A nanobody against a LytTR family regulator from Fibrella rubiginis

The surface that the nanobody covered on this LytTR family transcriptional regulator was made mostly of β-strands, with aromatic side chains lying among charged and polar ones. All structures and effects described here came from computation, and none from experiment.

Target sequence: MPKQGQQQLAVSELVYLRSEGNYTWLFWTNGQQTLLPRTLKYVEAKLPANAFVRLHRHHTVNSSHVVGVCQKVTGLVVRLSNGQSLVVARRRRSQILKQFQSLYERLENRP

Starting nanobody: DVQLVESGGGLVQPGGSLRLSCAASESTSIIYAMAWYRQGPGEQRELVAVIQIDGSTIYADSVKGRFTISRDNAKNMVYLLMSNLRPEDTAVYYCNRSRTDPWGQGTQVTVSS

Predicted structure:
């Protein structure tokens, strides 16, 4: 894994990935962002099995950093530990809801 | 929110040079990779160059050897030196942190004889 600042970061500190053409942006817990000259598919293949989940053609998230899932007018949204919210592709909504069922925030169940 | 202001664009002949500047509104403790993107007429916005936290750089193949990205963290400035410009470099140029920030207005570069 690439170094961030003056220290190498572990995969557990990786919050999510975003594709950029043939490149992949990595987003870390300390707020840093790095770019790898590799496709999202390539980078995903190097990550621990079942630790990351694809939300969308451009976004893959670390499951341990998902802190909420909620239905919004614009679609299903995953909320991450770094404060980011990412939209889930329509084709992946059922999978994401099943995987993160305990984190699903139904509006009628909130004060 | 970080506001980004691009400048330095203009009309230039093929083979010419320009230096673009990107000023960020937040001056303290931001340690991010910074990028230049461009959007030509009818095209999607594409990555042009990145300068990473450790100072290493990545360039799109179409600009390698012609463009140089640099930054001055003390001034919160990012630069793009463009040399040997070609008509296909014509675009609105934007800076951003990996598409994370609101886009600025950009700066138009037009390469035409």

Residues were numbered sequentially along each chain, not by an antibody scheme. At the start, the binder's CDR1 lay against target Trp25 and Gln33, its CDR2 against Tyr23, Gln32 and Leu35, and its CDR3 against Arg18, Glu20, Trp25 and Gln33. Framework residues also met target Glu20 and Tyr23. Each design carried swaps in the binder and was compared with the parent, the best design up to that point.

Ile31→Tyr + Ile58→Leu: predicted to be a worse binder. In the parent, CDR1 Ile31 only grazed target Gln32, while CDR2 Ile58 rested on target Tyr23 and Leu35. The variant could not be placed reliably on the target. Leucine branches differently from isoleucine and may have fitted less well, but the new tyrosine could equally have been responsible.

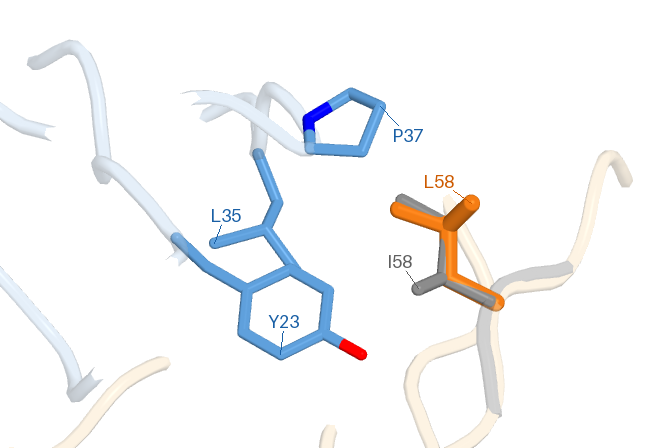
Ile58→Leu, overlaid on the parent's pose near target Tyr23, Leu35 and Pro37, with the old side chain gray, the new one orange and target residues blue. Here and below, any dashes link polar atoms that lie close in one sampled model; the text counts only contacts that most of the models share.

As far as binding the target went, Arg97→Gln + Ser98→Gly was predicted to be beneficial. In CDR3, Gln97 made a backbone hydrogen bond to target Gln33, which arginine had hardly reached. Gly98 kept the backbone bond to target Arg18 but gave up serine's contacts with Trp25 and Gln33. Binder Ala33 gained target Gln33 and binder Ala35 gained Trp25, although binder Arg99 lost its salt bridge to Glu20. Smaller side chains perhaps let CDR1 settle closer. This design became the parent.

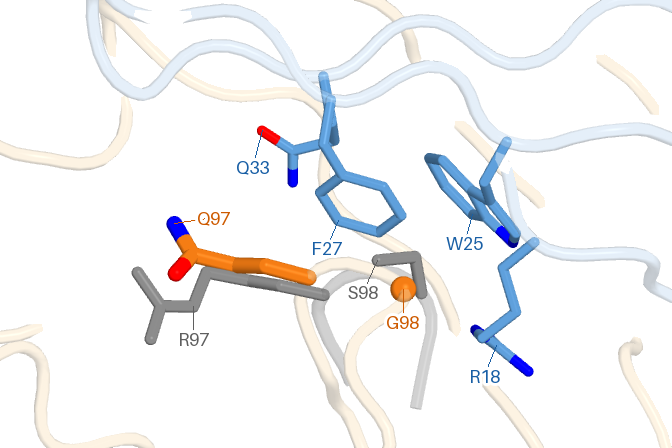
Arg97→Gln + Ser98→Gly beside target Arg18, Trp25, Phe27 and Gln33.

For the Tyr32→Met + Arg99→Lys + Thr100→Asn variant, predicted affinity stayed about level with the parent's. In CDR1, Met32 kept target Gly31 and Gln32 but not Gln33. In CDR3, Lys99 still lay on target Phe27 without arginine's bond to the Gly31 backbone, and Asn100 let go of Arg18. A new backbone bond from binder Ile31 to target Gln32 may have offset these losses. The parent was kept.

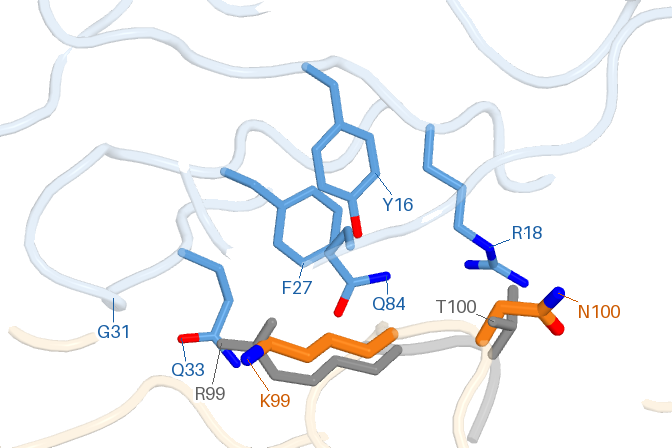
Arg99→Lys + Thr100→Asn near target Arg18, Phe27, Gly31 and Gln33.

Ile31→Leu + Tyr32→Phe + Ile53→Leu: probably a worse binder, by the prediction. Leu31 lost a faint touch on target Gln32, but Phe32 and CDR2 Leu53 kept the same target neighbours as their predecessors. The contacts did not explain the decline.

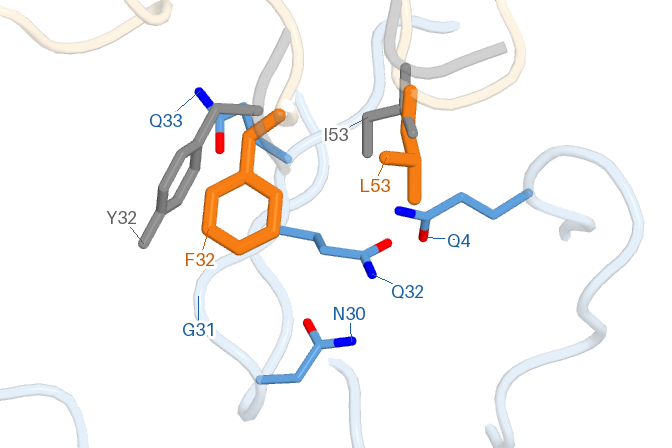
Tyr32→Phe + Ile53→Leu near target Gln4, Gly31, Gln32 and Gln33.

In terms of binding, Ile30→Ser + Tyr59→Gly + Thr100→Gln was predicted to be strongly beneficial. CDR1 Ser30 made a backbone hydrogen bond to target Gln32, where isoleucine had no lasting contact. CDR2 Gly59 skimmed target Tyr23 and Gln100 lay on Arg18, much as before. The unchanged binder Tyr32 now packed on target Trp28 and hydrogen-bonded to Asn30 and, through backbone, to Gln32, while binder Ala33 left Gln33 and Ile53 left Gln32. This reseating of CDR1 plausibly drove the gain, though no single swap could be credited. All three were carried forward.

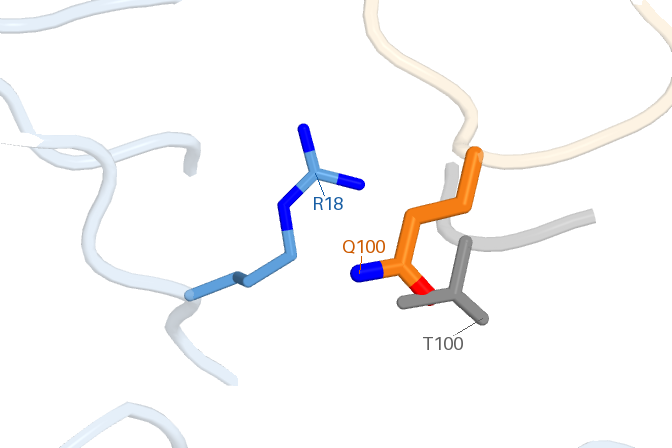
Thr100→Gln beside target Arg18.

For Ser30→Val + Gly59→Ile + Gly98→Phe, predicted affinity fell far below the new parent's. Val30 lost the bond to target Gln32, and Ile59 drew away from Tyr23. Phe98 added packing on target Trp25, Phe27 and Gln33, and binder Arg99 regained its salt bridge, but binder Tyr32 lost its newly acquired contacts. Added bulk in CDR3 apparently could not make up for unseating CDR1.

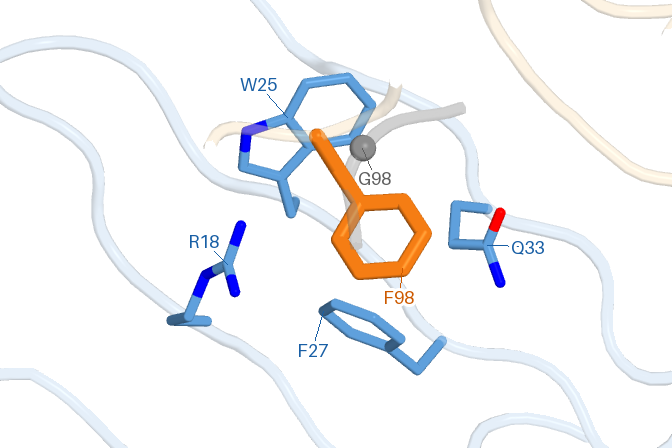
Gly98→Phe among target Arg18, Trp25, Phe27 and Gln33.

Arg99→Ser + Asp101→Pro: a better binder, as modelled. Arg99 had bonded to the backbone of target Gly31 and leaned on Gln33. The much shorter Ser99 packed on target Trp25 and hydrogen-bonded to Arg18 and Gln33, suiting a spot where polar groups flank an aromatic ring. Binder Gln100 moved from target Arg18 to Phe27, Gly98 released Arg18, and framework Leu47 left Tyr23. Position 101 made no steady contact either way, though proline may have stiffened CDR3. This design became the parent.

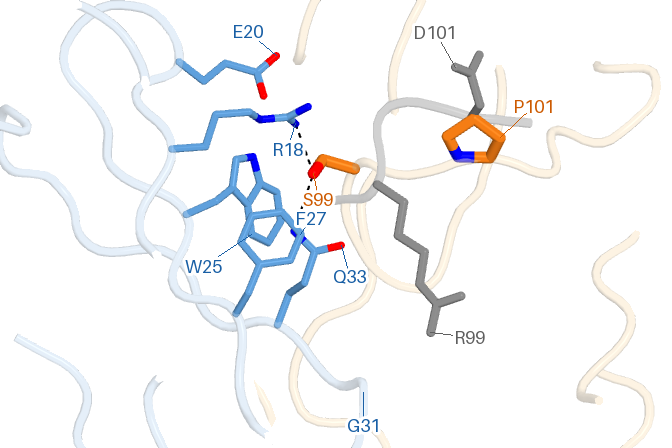
Arg99→Ser + Asp101→Pro near target Arg18, Trp25, Gly31 and Gln33.

Where binding was concerned, Ser56→Gly + Gln100→Tyr was predicted to be detrimental. CDR2 position 56 stayed clear of the target. Tyr100 kept target Phe27, reached Gln84 and added a backbone bond to Gln33, while target Trp25 exchanged binder Ala33 for Tyr37 as a packing partner. These contacts offered no clear reason for the loss.

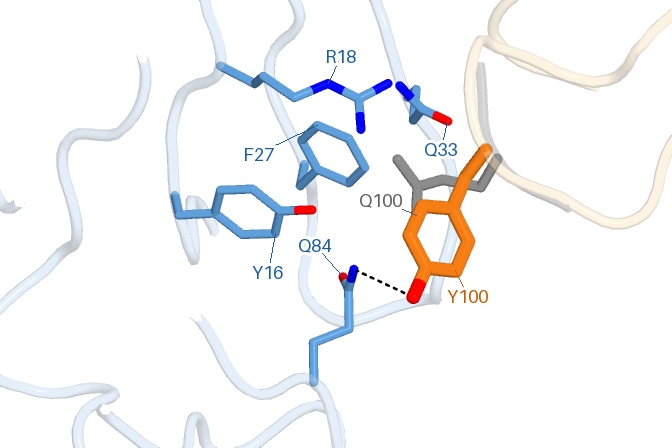
Gln100→Tyr near target Phe27, Gln33 and Gln84.

With Tyr32→Arg + Ser99→Asn, predicted affinity dropped steeply. The parent's Tyr32 lay among target Gln4, Trp28, Asn30, Gln32 and Thr34, whereas Arg32 met only Gln33. Asn99 turned to target Glu20, abandoning serine's partners. Binder Ser30 lost its bond to Gln32, and binder Ala35 and Tyr37 lost contacts with Trp25, suggesting that the whole nanobody had shifted.

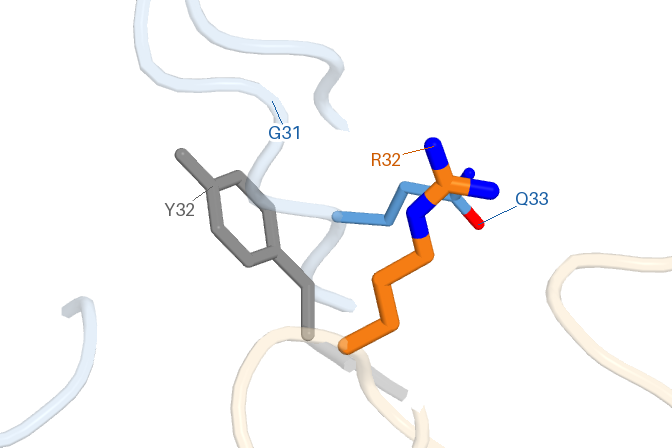
Tyr32→Arg near target Gly31 and Gln33, with the parent overlaid on the variant's pose.

Ser30→Arg + Ile53→Pro + Ser99→Asp: predicted to be a far worse binder. No dependable pose emerged. The swaps altered the residues that had held target Gln32, Gln4 and the patch around Trp25, respectively. Aspartate may have been repelled by nearby target Glu20, and proline may have distorted CDR2.

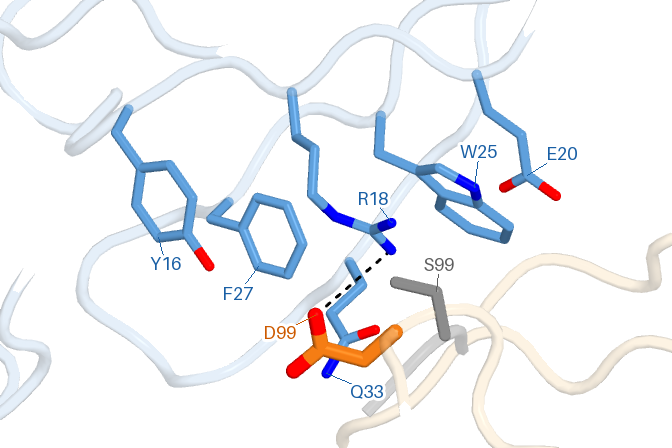
Ser99→Asp near target Arg18, Glu20, Trp25 and Gln33.

For binding, Ala35→Trp + Ile53→Trp was predicted to be highly detrimental. Binder Ala35 had sat against target Trp25, and Ile53 against Gln4. The variant's placement was uncertain, but crowding was a reasonable inference, since a spot that fits a methyl group seldom has room for an indole.

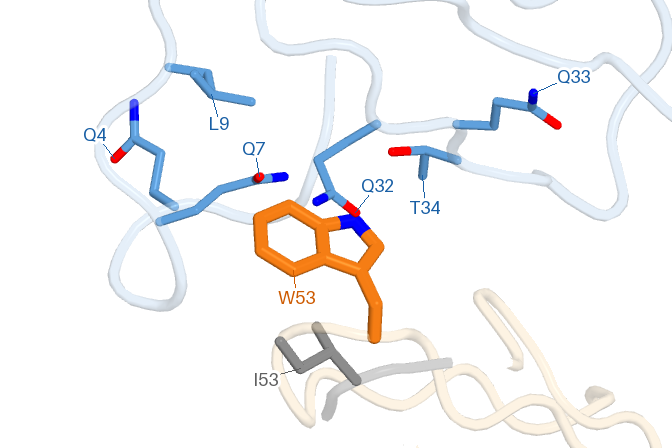
Ile53→Trp near target Gln4, Leu9, Gln32 and Thr34.

For the Tyr32→Asn + Gln100→Ile variant, computed affinity fell sharply. Ile100 kept target Phe27. Asn32 contacted target Gln32 and Gln33 but no longer reached Gln4, Trp28, Asn30 or Thr34. Backbone bonds from binder Ser30 and Gly59 disappeared as others formed at Ala33 and in CDR3. A small amide presumably could not cover the surface that the tyrosine ring had.

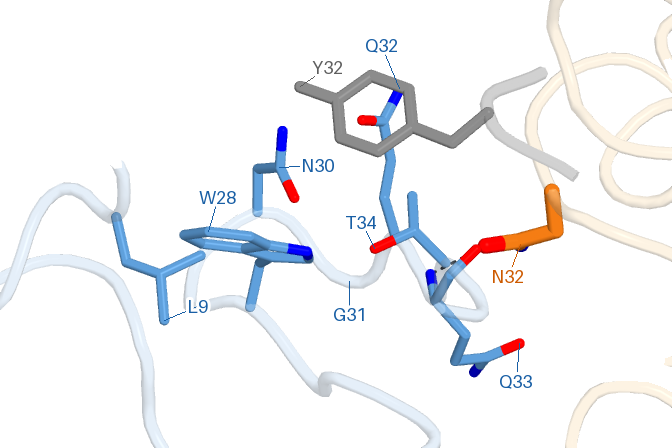
Tyr32→Asn near target Trp28, Asn30, Gln32 and Gln33.

Tyr32→Phe + Ile53→Leu + Gly98→Ser: expected to bind far worse. Phe32 merely brushed target Gly31, and Leu53 moved from Gln4 to Gln32. Ser98 engaged target Arg18, Trp25 and Gln33 more fully than glycine, yet binder Ser30 lost Gln32 and binder Ala35 lost Trp25. Either the missing tyrosine hydroxyl or the added side chain at 98 could have displaced CDR1.

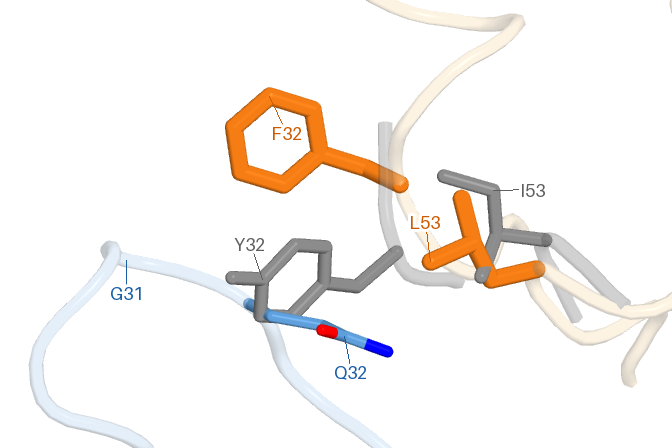
Tyr32→Phe + Ile53→Leu near target Gly31 and Gln32, with the parent overlaid on the variant's pose.

As far as binding went, Thr28→Ile + Ser29→Arg was predicted to be neutral. Neither CDR1 position held the target before or after, which probably explained why added bulk and charge were tolerated. The parent was retained.

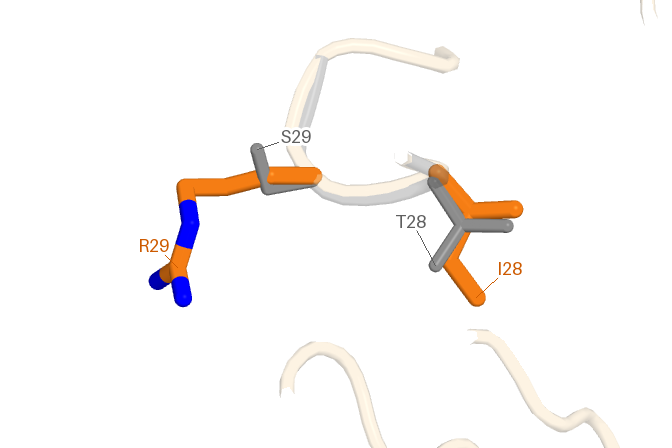
Thr28→Ile + Ser29→Arg, with no target residue close enough to be drawn.

For Ala35→Glu + Ile53→Leu + Ser99→Lys, predicted affinity sank far below the parent's. The complex could not be modelled with confidence. Binder Ala35 and Ser99 had both lain on target Trp25, and long charged replacements may have been hard to bury there. Lysine had been tolerated at 99 earlier, but in place of arginine and in a different arrangement of CDR3.

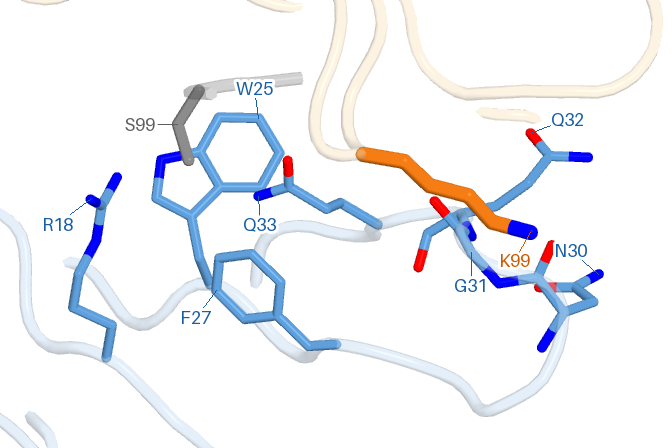
Ser99→Lys, overlaid on the parent's pose near target Arg18, Trp25, Phe27 and Gln33.

Tyr32→Glu + Asp54→Gln: a much worse binder, according to the prediction. Glu32 retained target Gln32 and Thr34 but lost Gln4, Trp28 and Asn30. CDR2 position 54 gave up only a glancing contact with target Lys3, so the missing ring seemed the likelier cause.

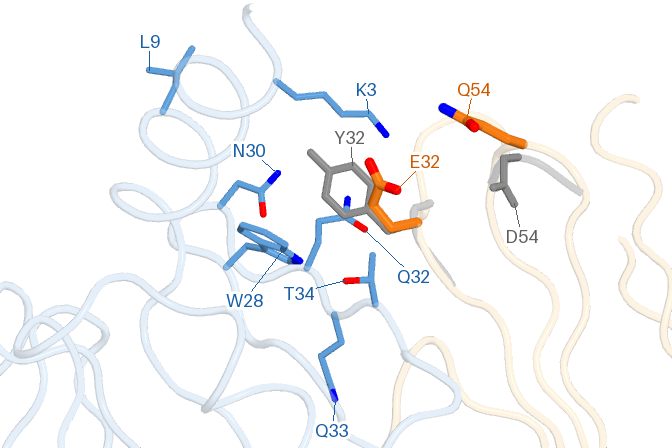
Tyr32→Glu + Asp54→Gln near target Lys3, Trp28, Asn30, Gln32 and Thr34.

With regard to binding, Asp54→Asn + Gln100→Gly was predicted to be detrimental. Asn54 lost the faint contact with target Lys3, along with the charge that complemented it. Gly100 had no side chain to lay on target Phe27 and only skirted Arg18. A new backbone bond from binder Ser99 to Arg18 apparently did not compensate.

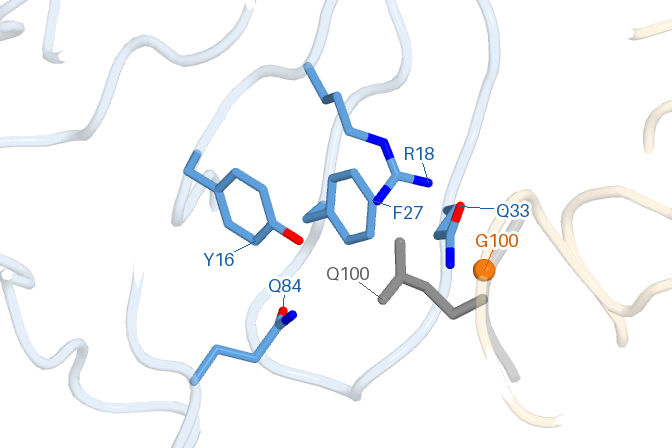
Gln100→Gly near target Arg18, Phe27 and Gln33.

For the Ala33→Pro + Ile58→Met variant, predicted affinity fell a long way. Binder Ala33 had rested on target Trp25, and Ile58 on Tyr23 and Leu35. No trustworthy pose was found. Proline removes a backbone hydrogen-bond donor and methionine is more flexible than isoleucine, so either might have loosened the fit.

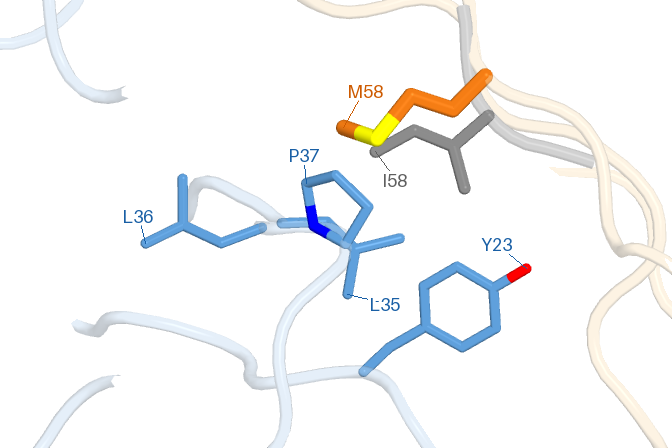
Ile58→Met near target Tyr23, Leu35 and Pro37.

The best design overall was therefore the seventh, carrying Ile30→Ser + Tyr59→Gly + Arg97→Gln + Ser98→Gly + Arg99→Ser + Thr100→Gln + Asp101→Pro. It was predicted to bind far better than the starting nanobody, with a confidently modelled interface.

Final nanobody: DVQLVESGGGLVQPGGSLRLSCAASESTSSIYAMAWYRQGPGEQRELVAVIQIDGSTIGADSVKGRFTISRDNAKNMVYLLMSNLRPEDTAVYYCNQGSQPPWGQGTQVTVSS

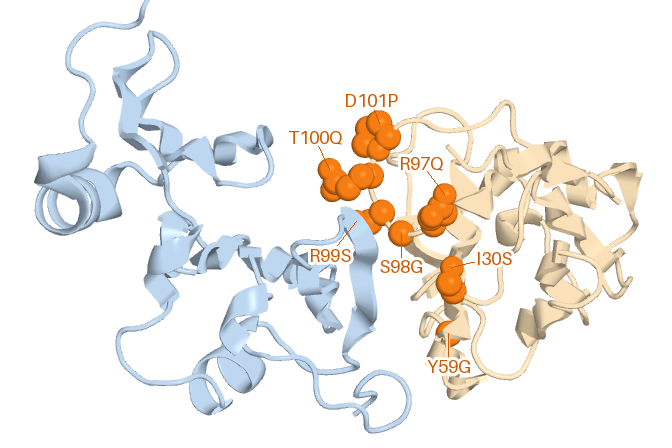
The whole final complex, with the target pale blue, the binder pale orange and side chains that differ from the start as orange spheres.

The predictions favored small binder residues around target Trp25: alanines at 33 and 35, glycine at 98, and a serine at 99 that could also bond to target Arg18 and Gln33. They favored tyrosine at binder 32, offering a ring to target Trp28 and a hydrogen bond to Asn30, with Ser30 bonding to target Gln32. Binder Val50, Gln52 and Ile58 covered target Leu35, Ile58 and Gly59 met Tyr23, and framework Tyr37 bonded to Glu20 and Trp25. At the edges, binder Ile53 rested on target Gln4 and Gln100 on Phe27.

Because swaps always came in groups, these preferences remained inferences. The predictions argued against bulk or charge beside target Trp25, against replacing binder Ile53 or Ile58 even conservatively, and against replacing Tyr32 once it had settled on target Trp28. Extra CDR3 contacts were not favored when they came at the cost of CDR1's hold on the target.